# Side-chain substitutions in an antibody Fv against a Cupriavidus lysozyme inhibitor domain

The surface covered by the binder comprised several β-strands and their adjoining loops on a C-type lysozyme inhibitor domain-containing protein from Cupriavidus. The binder was an antibody Fv. All structures and outcomes described here were computed, and none was measured in a laboratory.

Target sequence: MPRHLILSRTRIVALLAFVCASATAQAARAPGIDGVRFPEVRTMRYQCDGGKTLTVRYFNSQDNQAAVFRIDGKPVLAVSTVAASGARYVGGRYEWWTKGESGTLRDLMQAENAAPVLADCKAGS

Starting design: VH: EVQLVESGAEVKKPGSSVKVSCKASGDTFSKYAISWVRQAPGQGLEWMGGIFSKVGARNYAQKFQGRVTITADESTSTAYMELSSLRSEDTAVYYCARDIGDDDSDSDDDDSKQVWGQGTTVTVSS VL: QSALTQPASVSGSLGQSVTISCTGSSSDIGRKSEVSWYQQHPGKAPNLMIYDTNRASGVSNRFSGSKSGNTASLTISGLQAEDEADYYCSSQGRNYGSVFGGGTKLTVL

Modelled complex:
């Protein structure tokens, strides 16, 4: 006699999550960080030197700000850090710093005089 | 031709709050970060924090974390700085400043002018 | 205490040159930090003179900025009476947002 399908309860919850994950709204609700929510989202598209592009999504609340962008197809979560000029975000080895209409993406593991990963990124309209 | 106009001088009691406004004229407000800098009588400049409305970012100096709130109203092109739990050492002139955008030297939108408000005197006394 | 150290005062005679130093840690003054210089006359808001090593729009070529190691320098050549003011350095270091030096009073003799 089966022991009342203990695996089925775990699989049912996981299946509901995975089936509903085909809906992008389900995936958008999954990333909560312990009560930190971002009620405002802004998307900016940048044209950078060398014909490169970057899309940055800015996630904002009164007390917390973050940015998400992709490098070689991989998402990077960068959190806001102190900056007197523009907005500066750090995540993993990357720094995204935007001022006025432009931004620069740097790899913080490179030498200080290394060229940026993306330079002179201008926001589209 | 861009100007920043701050609200008028204020006299406050210890323990109260002050909210200083900074209205930008002539330019797209959200395009540039607005910083708040204060100067006590006979003292140097002290950065308090800033806001970059274009991306929704806010930053505060550690000294003021928990006491300062910086907000903006894009529809009126106005930034606000509120300082709570005032003490006598908060007596100062409070400046707002619009920072320059990028350092691209040859662009027409590379207007490297940093614009300062006229300053708001806040006096905290009994 | 300020993370950027400036001398409290410097002086120079009309027509001479002076240099005002601004010293910090490598994270405050290093390669990736922009160092700016501000001039402030009494009763007025500060005025941006130098950002990184560039002169701000409308600033005389008598003013120049340089950076070497953990020290930024503002040099004023051909001193004129109107150069008498307070001067502040500021940087956006990796570990701090904007931070100001303590300021330097320039006296023109």
């Amino acid at each position: 006699m089966p022991r009342h399908l203990i695996l089925s309860r775990t699989r049912i919850v996981a299946l509901l999550a995975f089936v509903c994950a085909s809906a992008t709204a389900q995936a958008a609700r999954a990333p909560g960080i312990d009560g930190v929510r971002f009620p405002e989202v802004r998307t900016m598209r940048y044209q950078c030197d060398g014909g490169k592009t970057l899309t940055v999504r800015y996630f904002n609340s009164q007390d917390n700000q973050a940015a998400v962008f992709r490098i070689d197809g991989k998402p990077v979560l960068a959190v806001s850090t102190v900056a007197a000029s523009g907005a500066r975000y750090v995540g993993g080895r990357y720094e995204w710093w935007t001022k006025g209409e432009s931004g620069t993406l740097r790899d913080l593991m490179q030498a200080e005089n290394a060229a940026p990963v993306l330079a002179d990124c201008k926001a589209g309209s | 031709e861009v100007q920043l106009v701050e609200s008028g001088a204020e006299v406050k009691k210890p323990g109260s709050s002050v909210k200083v406004s900074c209205k930008a004229s002539g330019d797209t407000f959200s395009k540039y970060a607005i910083s708040w800098v204060r100067q006590a009588p006979g003292q140097g400049l002290e950065w308090m924090g800033g806001i970059f409305s274009k991306v929704g970012a806010r930053n505060y100096a550690q000294k003021f974390q928990g006491r300062v709130t910086i907000t903006a109203d894009e529809s009126t092109s106005t930034a606000y700085m509120e300082l709570s739990s005032l003490r006598s050492e908060d007596t100062a002139v409070y400046y707002c400043a619009r920072d320059i955008g990028d350092d691209d030297s040859d662009s027409d939108d590379d207007d490297s002018k940093q614009v300062w408000g006229q300053g708001t005197t806040v006096t905290v006394s009994s | 205490q300020s993370a950027l150290t400036q001398p409290a005062s410097v002086s120079g005679s009309l027509g001479q040159s002076v240099t005002i130093s601004c010293t910090g840690s490598s994270s405050d003054i290093g390669r990736k930090s922009e160092v700016s210089w501000y001039q402030q006359h009494p009763g007025k808001a500060p005025n941006l003179m130098i950002y990184d090593t560039n002169r701000a729009s409308g600033v005389s070529n008598r003013f120049s900025g340089s950076k070497s190691g953990n020290t930024a320098s503002l040099t004023i050549s051909g001193l004129q009476a109107e150069d008498e003011a307070d001067y502040y350095c500021s940087s956006q270091g990796r570990n701090y947002g904007s931070v100001f030096g303590g300021g330097t009073k320039l006296t023109v003799l």

Binder residues carry the prefix H: (heavy chain) or L: (light chain), and target residues carry none. Numbering is sequential along each chain and follows no antibody scheme.

In the starting model, a target loop of mostly small residues, Thr81 to Gly86, was contacted by both antibody chains. CDR-H2 lay against strand residues including Arg42, Met44, Tyr58 and Asn60, while CDR-L1 met the charged Lys99, Arg106 and Glu112. Each round modified the best design so far, termed the incumbent, and was compared with it.

## Round 1: H:V55W and L:G97I

H:Val55, in CDR-H2, rested against Tyr58 and hydrogen-bonded through its backbone to Asn60. L:Gly97, in CDR-L3, only grazed Val82, Ala83 and Ala84. With H:V55W and L:G97I together, the Fv was predicted to be a far looser binder than the incumbent, and the starting design was retained.

The variant could not be placed reliably on the target, so no new contacts could be assigned. Both substitutions added bulk, which made crowding plausible, but their effects could not be separated.

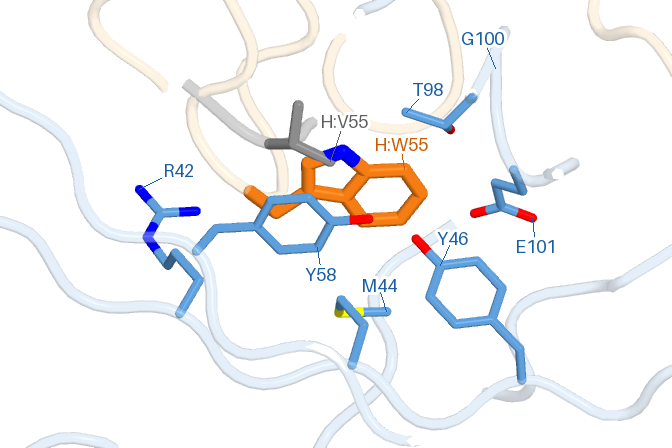
H:V55W among target Arg42, Met44, Tyr46, Tyr58 and Thr98, with the old side chain in gray, the new one in orange and target residues in blue. Here and below, any dashes link polar atoms that lie close in one sampled model; some don't hold up in repeat predictions, and the text doesn't count them.

## Round 2: H:A57L

H:A57L enlarged a CDR-H2 alanine that sat against Ala87. The substitution was predicted to hurt binding and was dropped.

H:Leu57 kept the Ala87 contact and also reached Gln65, while H:Phe52 lost contact with Gly100. A larger nonpolar group may have suited the partly polar surroundings poorly and shifted the loop, so that the added contact brought no net benefit.

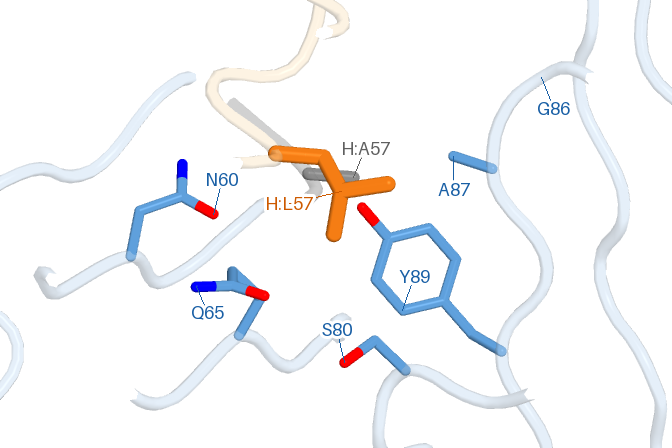
H:A57L with target Asn60, Gln65, Ser80, Gly86, Ala87 and Tyr89.

## Round 3: L:Q92E

L:Q92E exchanged an amide for a carboxylate of nearly the same size in CDR-L3, where L:Gln92 made only marginal contact with Ala84, Ser85 and Trp97. Predicted affinity afterwards stood above that of the incumbent, and the substitution was carried forward.

L:Glu92 fitted against Ala83, Ala84, Ser85 and Trp97. It formed hydrogen bonds with the backbone of Ala84 and Ser85 and with the Ser85 side chain. A carboxylate accepts hydrogen bonds through both oxygens, so it probably matched the loop's backbone NH groups and serine hydroxyl better than the neutral amide had.

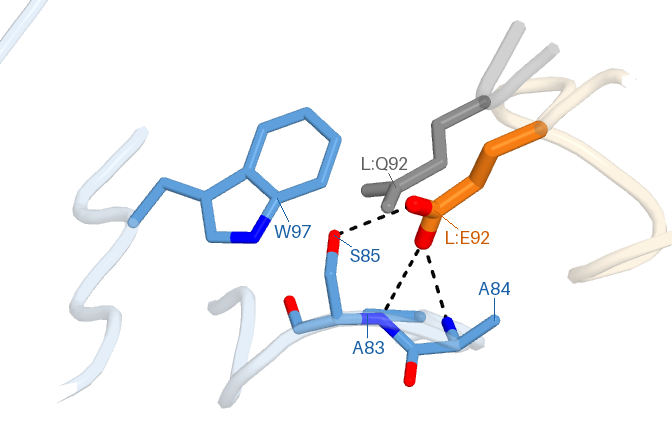
L:Q92E with target Ala83, Ala84, Ser85 and Trp97.

## Round 4: H:F52L

H:F52L removed an aromatic ring in CDR-H2 that lay across Gly86, Ala87, Thr98 and Gly100. The resulting Fv was modelled as a looser binder than the incumbent, and phenylalanine was kept.

H:Leu52 retained only the Gly86 contact. Backbone hydrogen bonds from H:Arg58 to Gln65 and from H:Ile70 to Gln62 disappeared, although H:Asp102 gained a salt bridge with Lys122. Glycines leave the main chain exposed, and a broad, flat ring likely covered this surface better than a branched aliphatic group could.

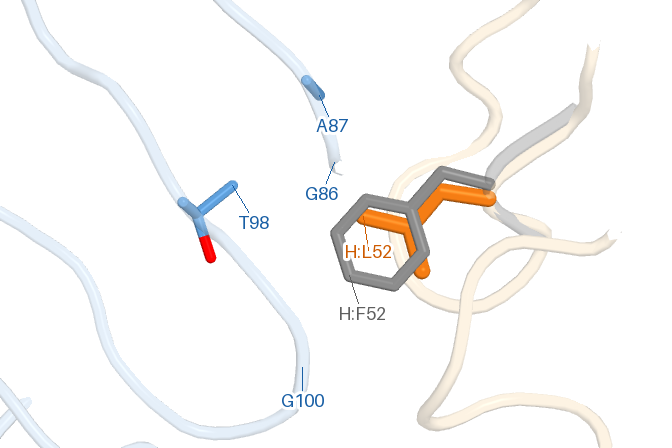
H:F52L with target Gly86, Ala87, Thr98 and Gly100.

## Round 5: L:K32Y

L:K32Y put a neutral aromatic residue in place of a CDR-L1 lysine that leaned on Glu112. Predicted binding was essentially unchanged, and the incumbent kept its lysine.

L:Tyr32 also lay against Glu112. Elsewhere, H:Lys54 gained a hydrogen bond to the Gly100 backbone, and the H:Ile70 backbone lost its bond to Gln62. The similar performance of such different side chains suggested that a positive charge was not essential here.

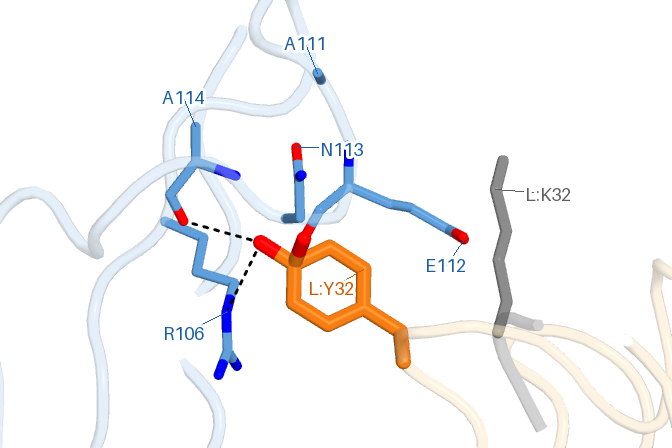
L:K32Y with target Arg106, Ala111, Glu112, Asn113 and Ala114.

## Round 6: H:V55L and L:E92L

H:V55L lengthened the valine beside Tyr58 and Asn60, while L:E92L replaced the glutamate that hydrogen-bonded to Ala84 and Ser85. Computed affinity for the pair stood far below that of the incumbent, and neither was kept.

H:Leu55 preserved the valine's contacts and added Thr98. L:Leu92 touched only Ala83, with none of the glutamate's hydrogen bonds. L:Tyr96 gained contact with Val82, but H:Phe52 parted from Gly100, and H:Arg58 and H:Ile70 from Gln62. Loss of the carboxylate's bonds was a likely contributor, although the heavy-chain substitution could also have been costly.

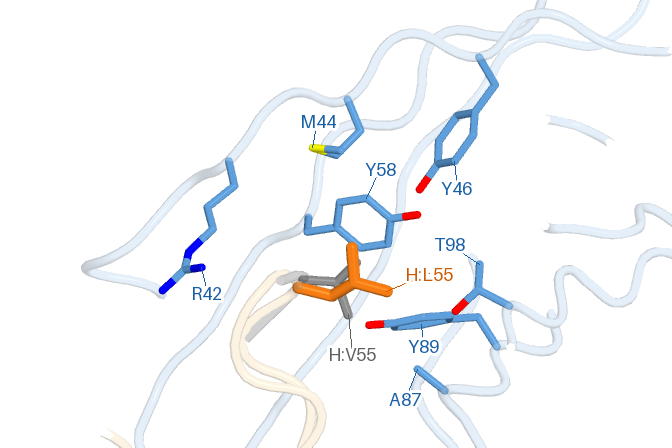
H:V55L with target Met44, Tyr46, Tyr58, Ala87, Tyr89 and Thr98.

## Round 7: H:V55F

H:V55F, made alone, introduced an aromatic ring where valine met Tyr58 and bonded through its backbone to Asn60. The variant was predicted to bind far more loosely than the incumbent and was discarded.

No dependable binding arrangement emerged, leaving no contacts to explain the result. Extra bulk at this position was nevertheless enough to disrupt the modelled complex, perhaps because a backbone held close to the target's strands left no room for a ring.

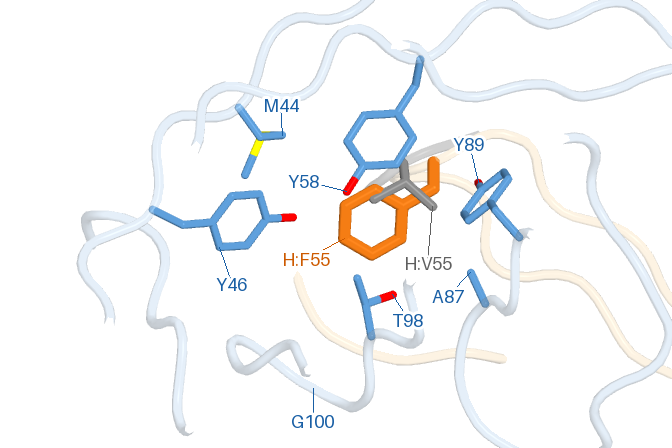
H:V55F with target Met44, Tyr46, Tyr58, Tyr89 and Thr98.

## Round 8: H:A57N

H:A57N placed a small polar amide in CDR-H2. In the incumbent's model, H:Ala57 only brushed Asn60, Gln65, Ala87 and Tyr89. The substitution was predicted to help binding, and it joined L:Q92E in the new incumbent.

H:Asn57 hydrogen-bonded to Ser80 and Tyr89 and settled against Ala87, while the H:Ile70 backbone bond to Gln62 was lost. Leucine, of similar size, had been unfavorable here, so the gain probably came from pairing with the target's hydroxyl groups more than from filling space.

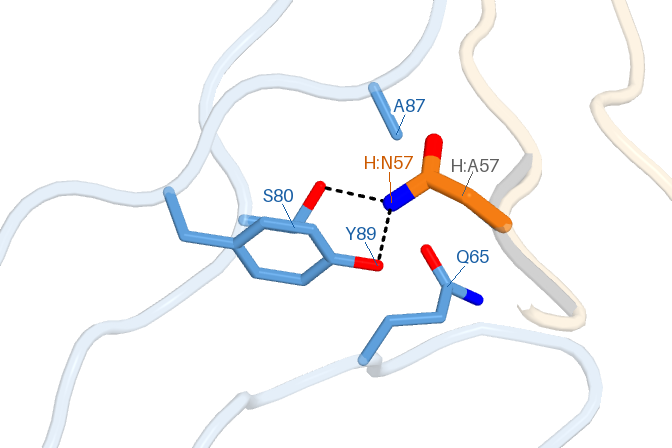
H:A57N with target Gln65, Ser80, Ala87 and Tyr89.

## Round 9: L:G97R

L:G97R added a long, charged side chain to a CDR-L3 glycine in glancing contact with Val82 and Ala84. Expected affinity stood below that of the incumbent, and glycine was retained.

L:Arg97 lay against Val82, but Ala84 lost both its backbone hydrogen bond with H:Ser35 and its contact with H:Trp47. Gly100 was now touched by H:Lys31 instead of H:Phe52. The arginine may have nudged the target loop out of its seat between the antibody chains, where glycine had left it room.

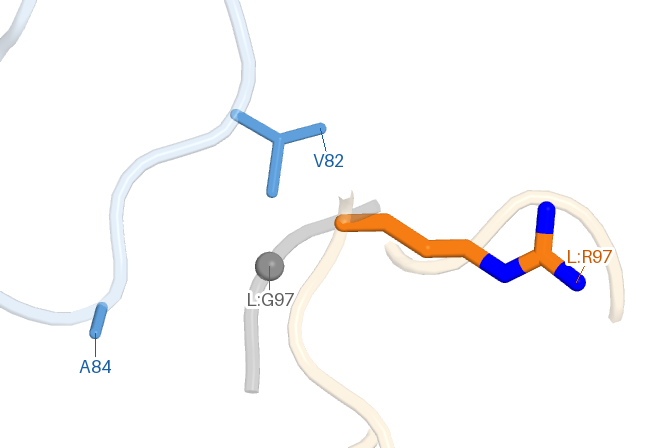
L:G97R with target Val82 and Ala84.

## Round 10: H:R58Q and H:D99Y

H:Arg58, in CDR-H2, hydrogen-bonded to the Ser61 backbone and, through its own backbone, to Gln65. H:Asp99, in CDR-H3, scarcely reached Ala84, Ser85 and Gly86. The Fv carrying H:R58Q and H:D99Y was predicted to be a tighter binder than the incumbent, and both substitutions were carried forward.

H:Gln58 bonded to the backbone of Ser61 and Gln62 and no longer to Gln65, and H:Tyr99 rested on Ala84. L:Lys32 gained contact with Asn113 but approached the like-charged Arg106, and H:Phe52 lost contact with Lys99. The glutamine amide may have complemented the loop backbone, and tyrosine may have suited the nonpolar Ala84 better than aspartate. Neither could be credited individually.

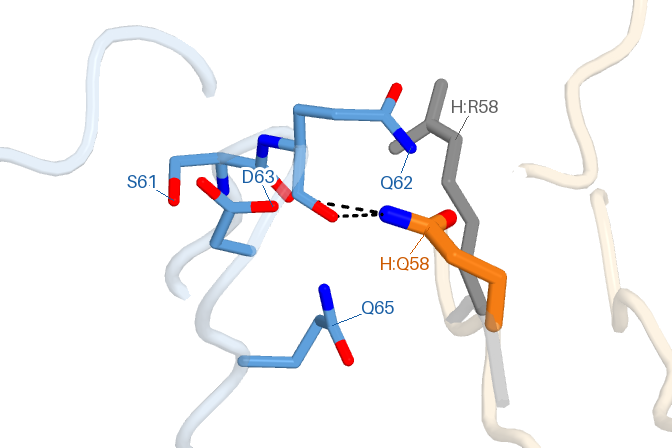
H:R58Q with target Ser61, Gln62, Asp63 and Gln65.

## Round 11: H:G56N

H:G56N gave a side chain to a CDR-H2 glycine that lightly touched Arg42, Asn60 and Gln65. It made no appreciable difference to predicted binding and was not adopted.

H:Asn56 hydrogen-bonded to Glu40 and lay against Asn60. These added contacts did not explain the neutral outcome. The cost of removing water from the amide, or of losing glycine's backbone freedom, may have offset them.

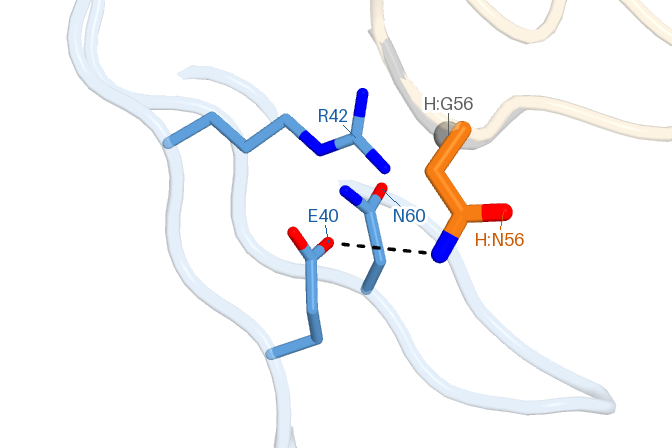
H:G56N with target Glu40, Arg42 and Asn60.

## Round 12: H:V55N

H:V55N replaced the valine contacting Tyr58 and Asn60 with a polar residue of similar size. Modelled affinity stood far below that of the incumbent, which remained in place.

H:Asn55 made no persistent contact with the target, and the Fv adopted a different pose. Bulk was an unlikely cause in this case, which suggested that the site beside Tyr58 also required a nonpolar partner.

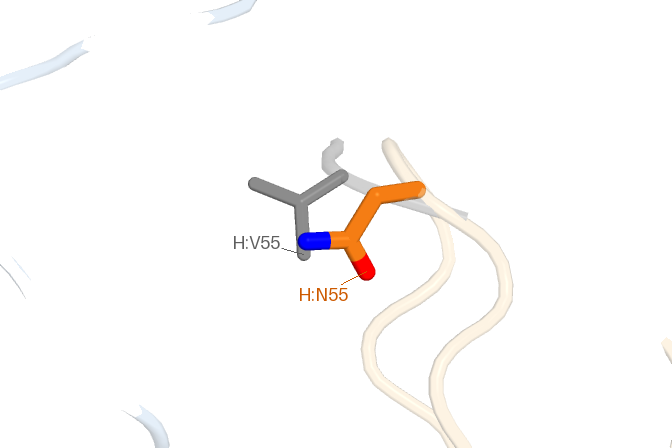
H:V55N with the old binder laid onto the new pose and no target residue close enough to be drawn.

## Round 13: H:N57F and H:Q58R

H:N57F replaced the asparagine that bonded to Ser80 and Tyr89 and touched Ala87. H:Q58R restored arginine where glutamine bonded to the backbone of Ser61 and Gln62. The resulting Fv was computed to be a looser binder than the incumbent, and both amides were kept.

H:Phe57 contacted Ser80, Ala83, Ala87 and Tyr89 without hydrogen bonding. H:Arg58 recovered the backbone bond to Gln65 but lacked the glutamine's bonds. H:Trp47 lost contact with Ala83, and L:Lys32 drew away from Arg106 and Asn113. Trading polar pairing for nonpolar contact probably cost more than it returned, though the share of each substitution was unresolved.

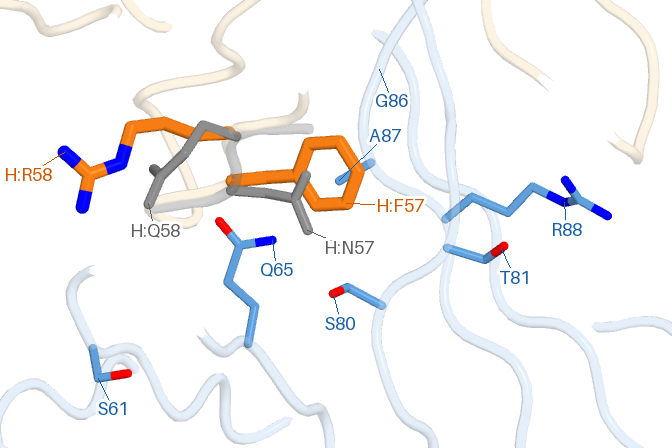
H:N57F and H:Q58R with target Ser61, Gln65, Ser80 and Ala87.

## Round 14: H:V55I and H:D103K

H:V55I added one carbon to the valine next to Tyr58 and Asn60, and H:D103K reversed the charge of a CDR-H3 aspartate that hydrogen-bonded to Ser102. Together they were predicted to hurt binding, and the incumbent was retained.

H:Ile55 kept the valine's contacts and extended to Ala87 and Tyr89. H:Lys103 found no stable partner, and L:Lys32 lost contact with Asn113. The missing Ser102 bond, crowding by isoleucine, or both could have been responsible.

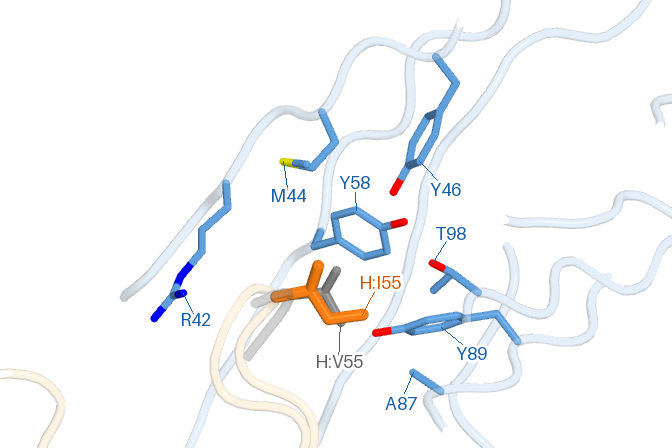
H:V55I with target Met44, Tyr46, Tyr58, Ala87, Tyr89 and Thr98.

## Final design

The best design was the incumbent established in round 10, carrying L:Q92E, H:A57N, H:R58Q and H:D99Y. It was predicted to bind far better than the starting design, and its interface was modelled with confidence.

Final sequence: VH: EVQLVESGAEVKKPGSSVKVSCKASGDTFSKYAISWVRQAPGQGLEWMGGIFSKVGNQNYAQKFQGRVTITADESTSTAYMELSSLRSEDTAVYYCARYIGDDDSDSDDDDSKQVWGQGTTVTVSS VL: QSALTQPASVSGSLGQSVTISCTGSSSDIGRKSEVSWYQQHPGKAPNLMIYDTNRASGVSNRFSGSKSGNTASLTISGLQAEDEADYYCSSEGRNYGSVFGGGTKLTVL

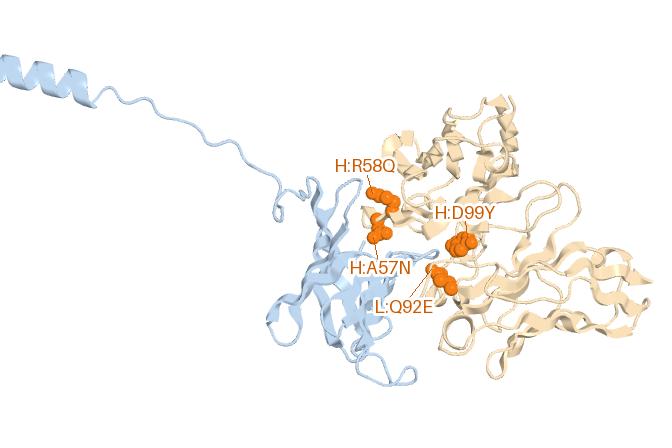
The whole final complex, with the target in pale blue, the binder in pale orange and side chains that differ from the start as orange spheres.

## What the predictions favored

At the target loop around Ala84, the predictions favored a carboxylate, L:Glu92, able to accept hydrogen bonds from the backbone and from Ser85. H:Ser35, H:Trp47 and H:Asn59 also held this loop but were never varied. Nearby, L:Gly97 appeared best left without a side chain.

Along the strands, CDR-H2 carried the interface, and neighboring positions called for different chemistry. The favored residues were a flat aromatic at H:Phe52 over Gly86 and Gly100, a compact nonpolar group at H:Val55 against Tyr58, and a short amide at H:Asn57 for Ser80 and Tyr89. H:Gln58 and H:Tyr99 were favored as a pair. L:Lys32 and H:Gly56 each tolerated the one alternative tried.

The predictions argued most strongly against a ring or a polar group in place of H:Val55. They also disfavored variants that put large nonpolar residues at heavy-chain position 57 or gave up the hydrogen bonds of L:Glu92 or H:Asp103, although much of that evidence came from paired substitutions. Extra contact alone was insufficient: predicted binding improved where new side chains supplied hydrogen-bond partners for the target's backbone and hydroxyl groups while leaving the main nonpolar contacts in place.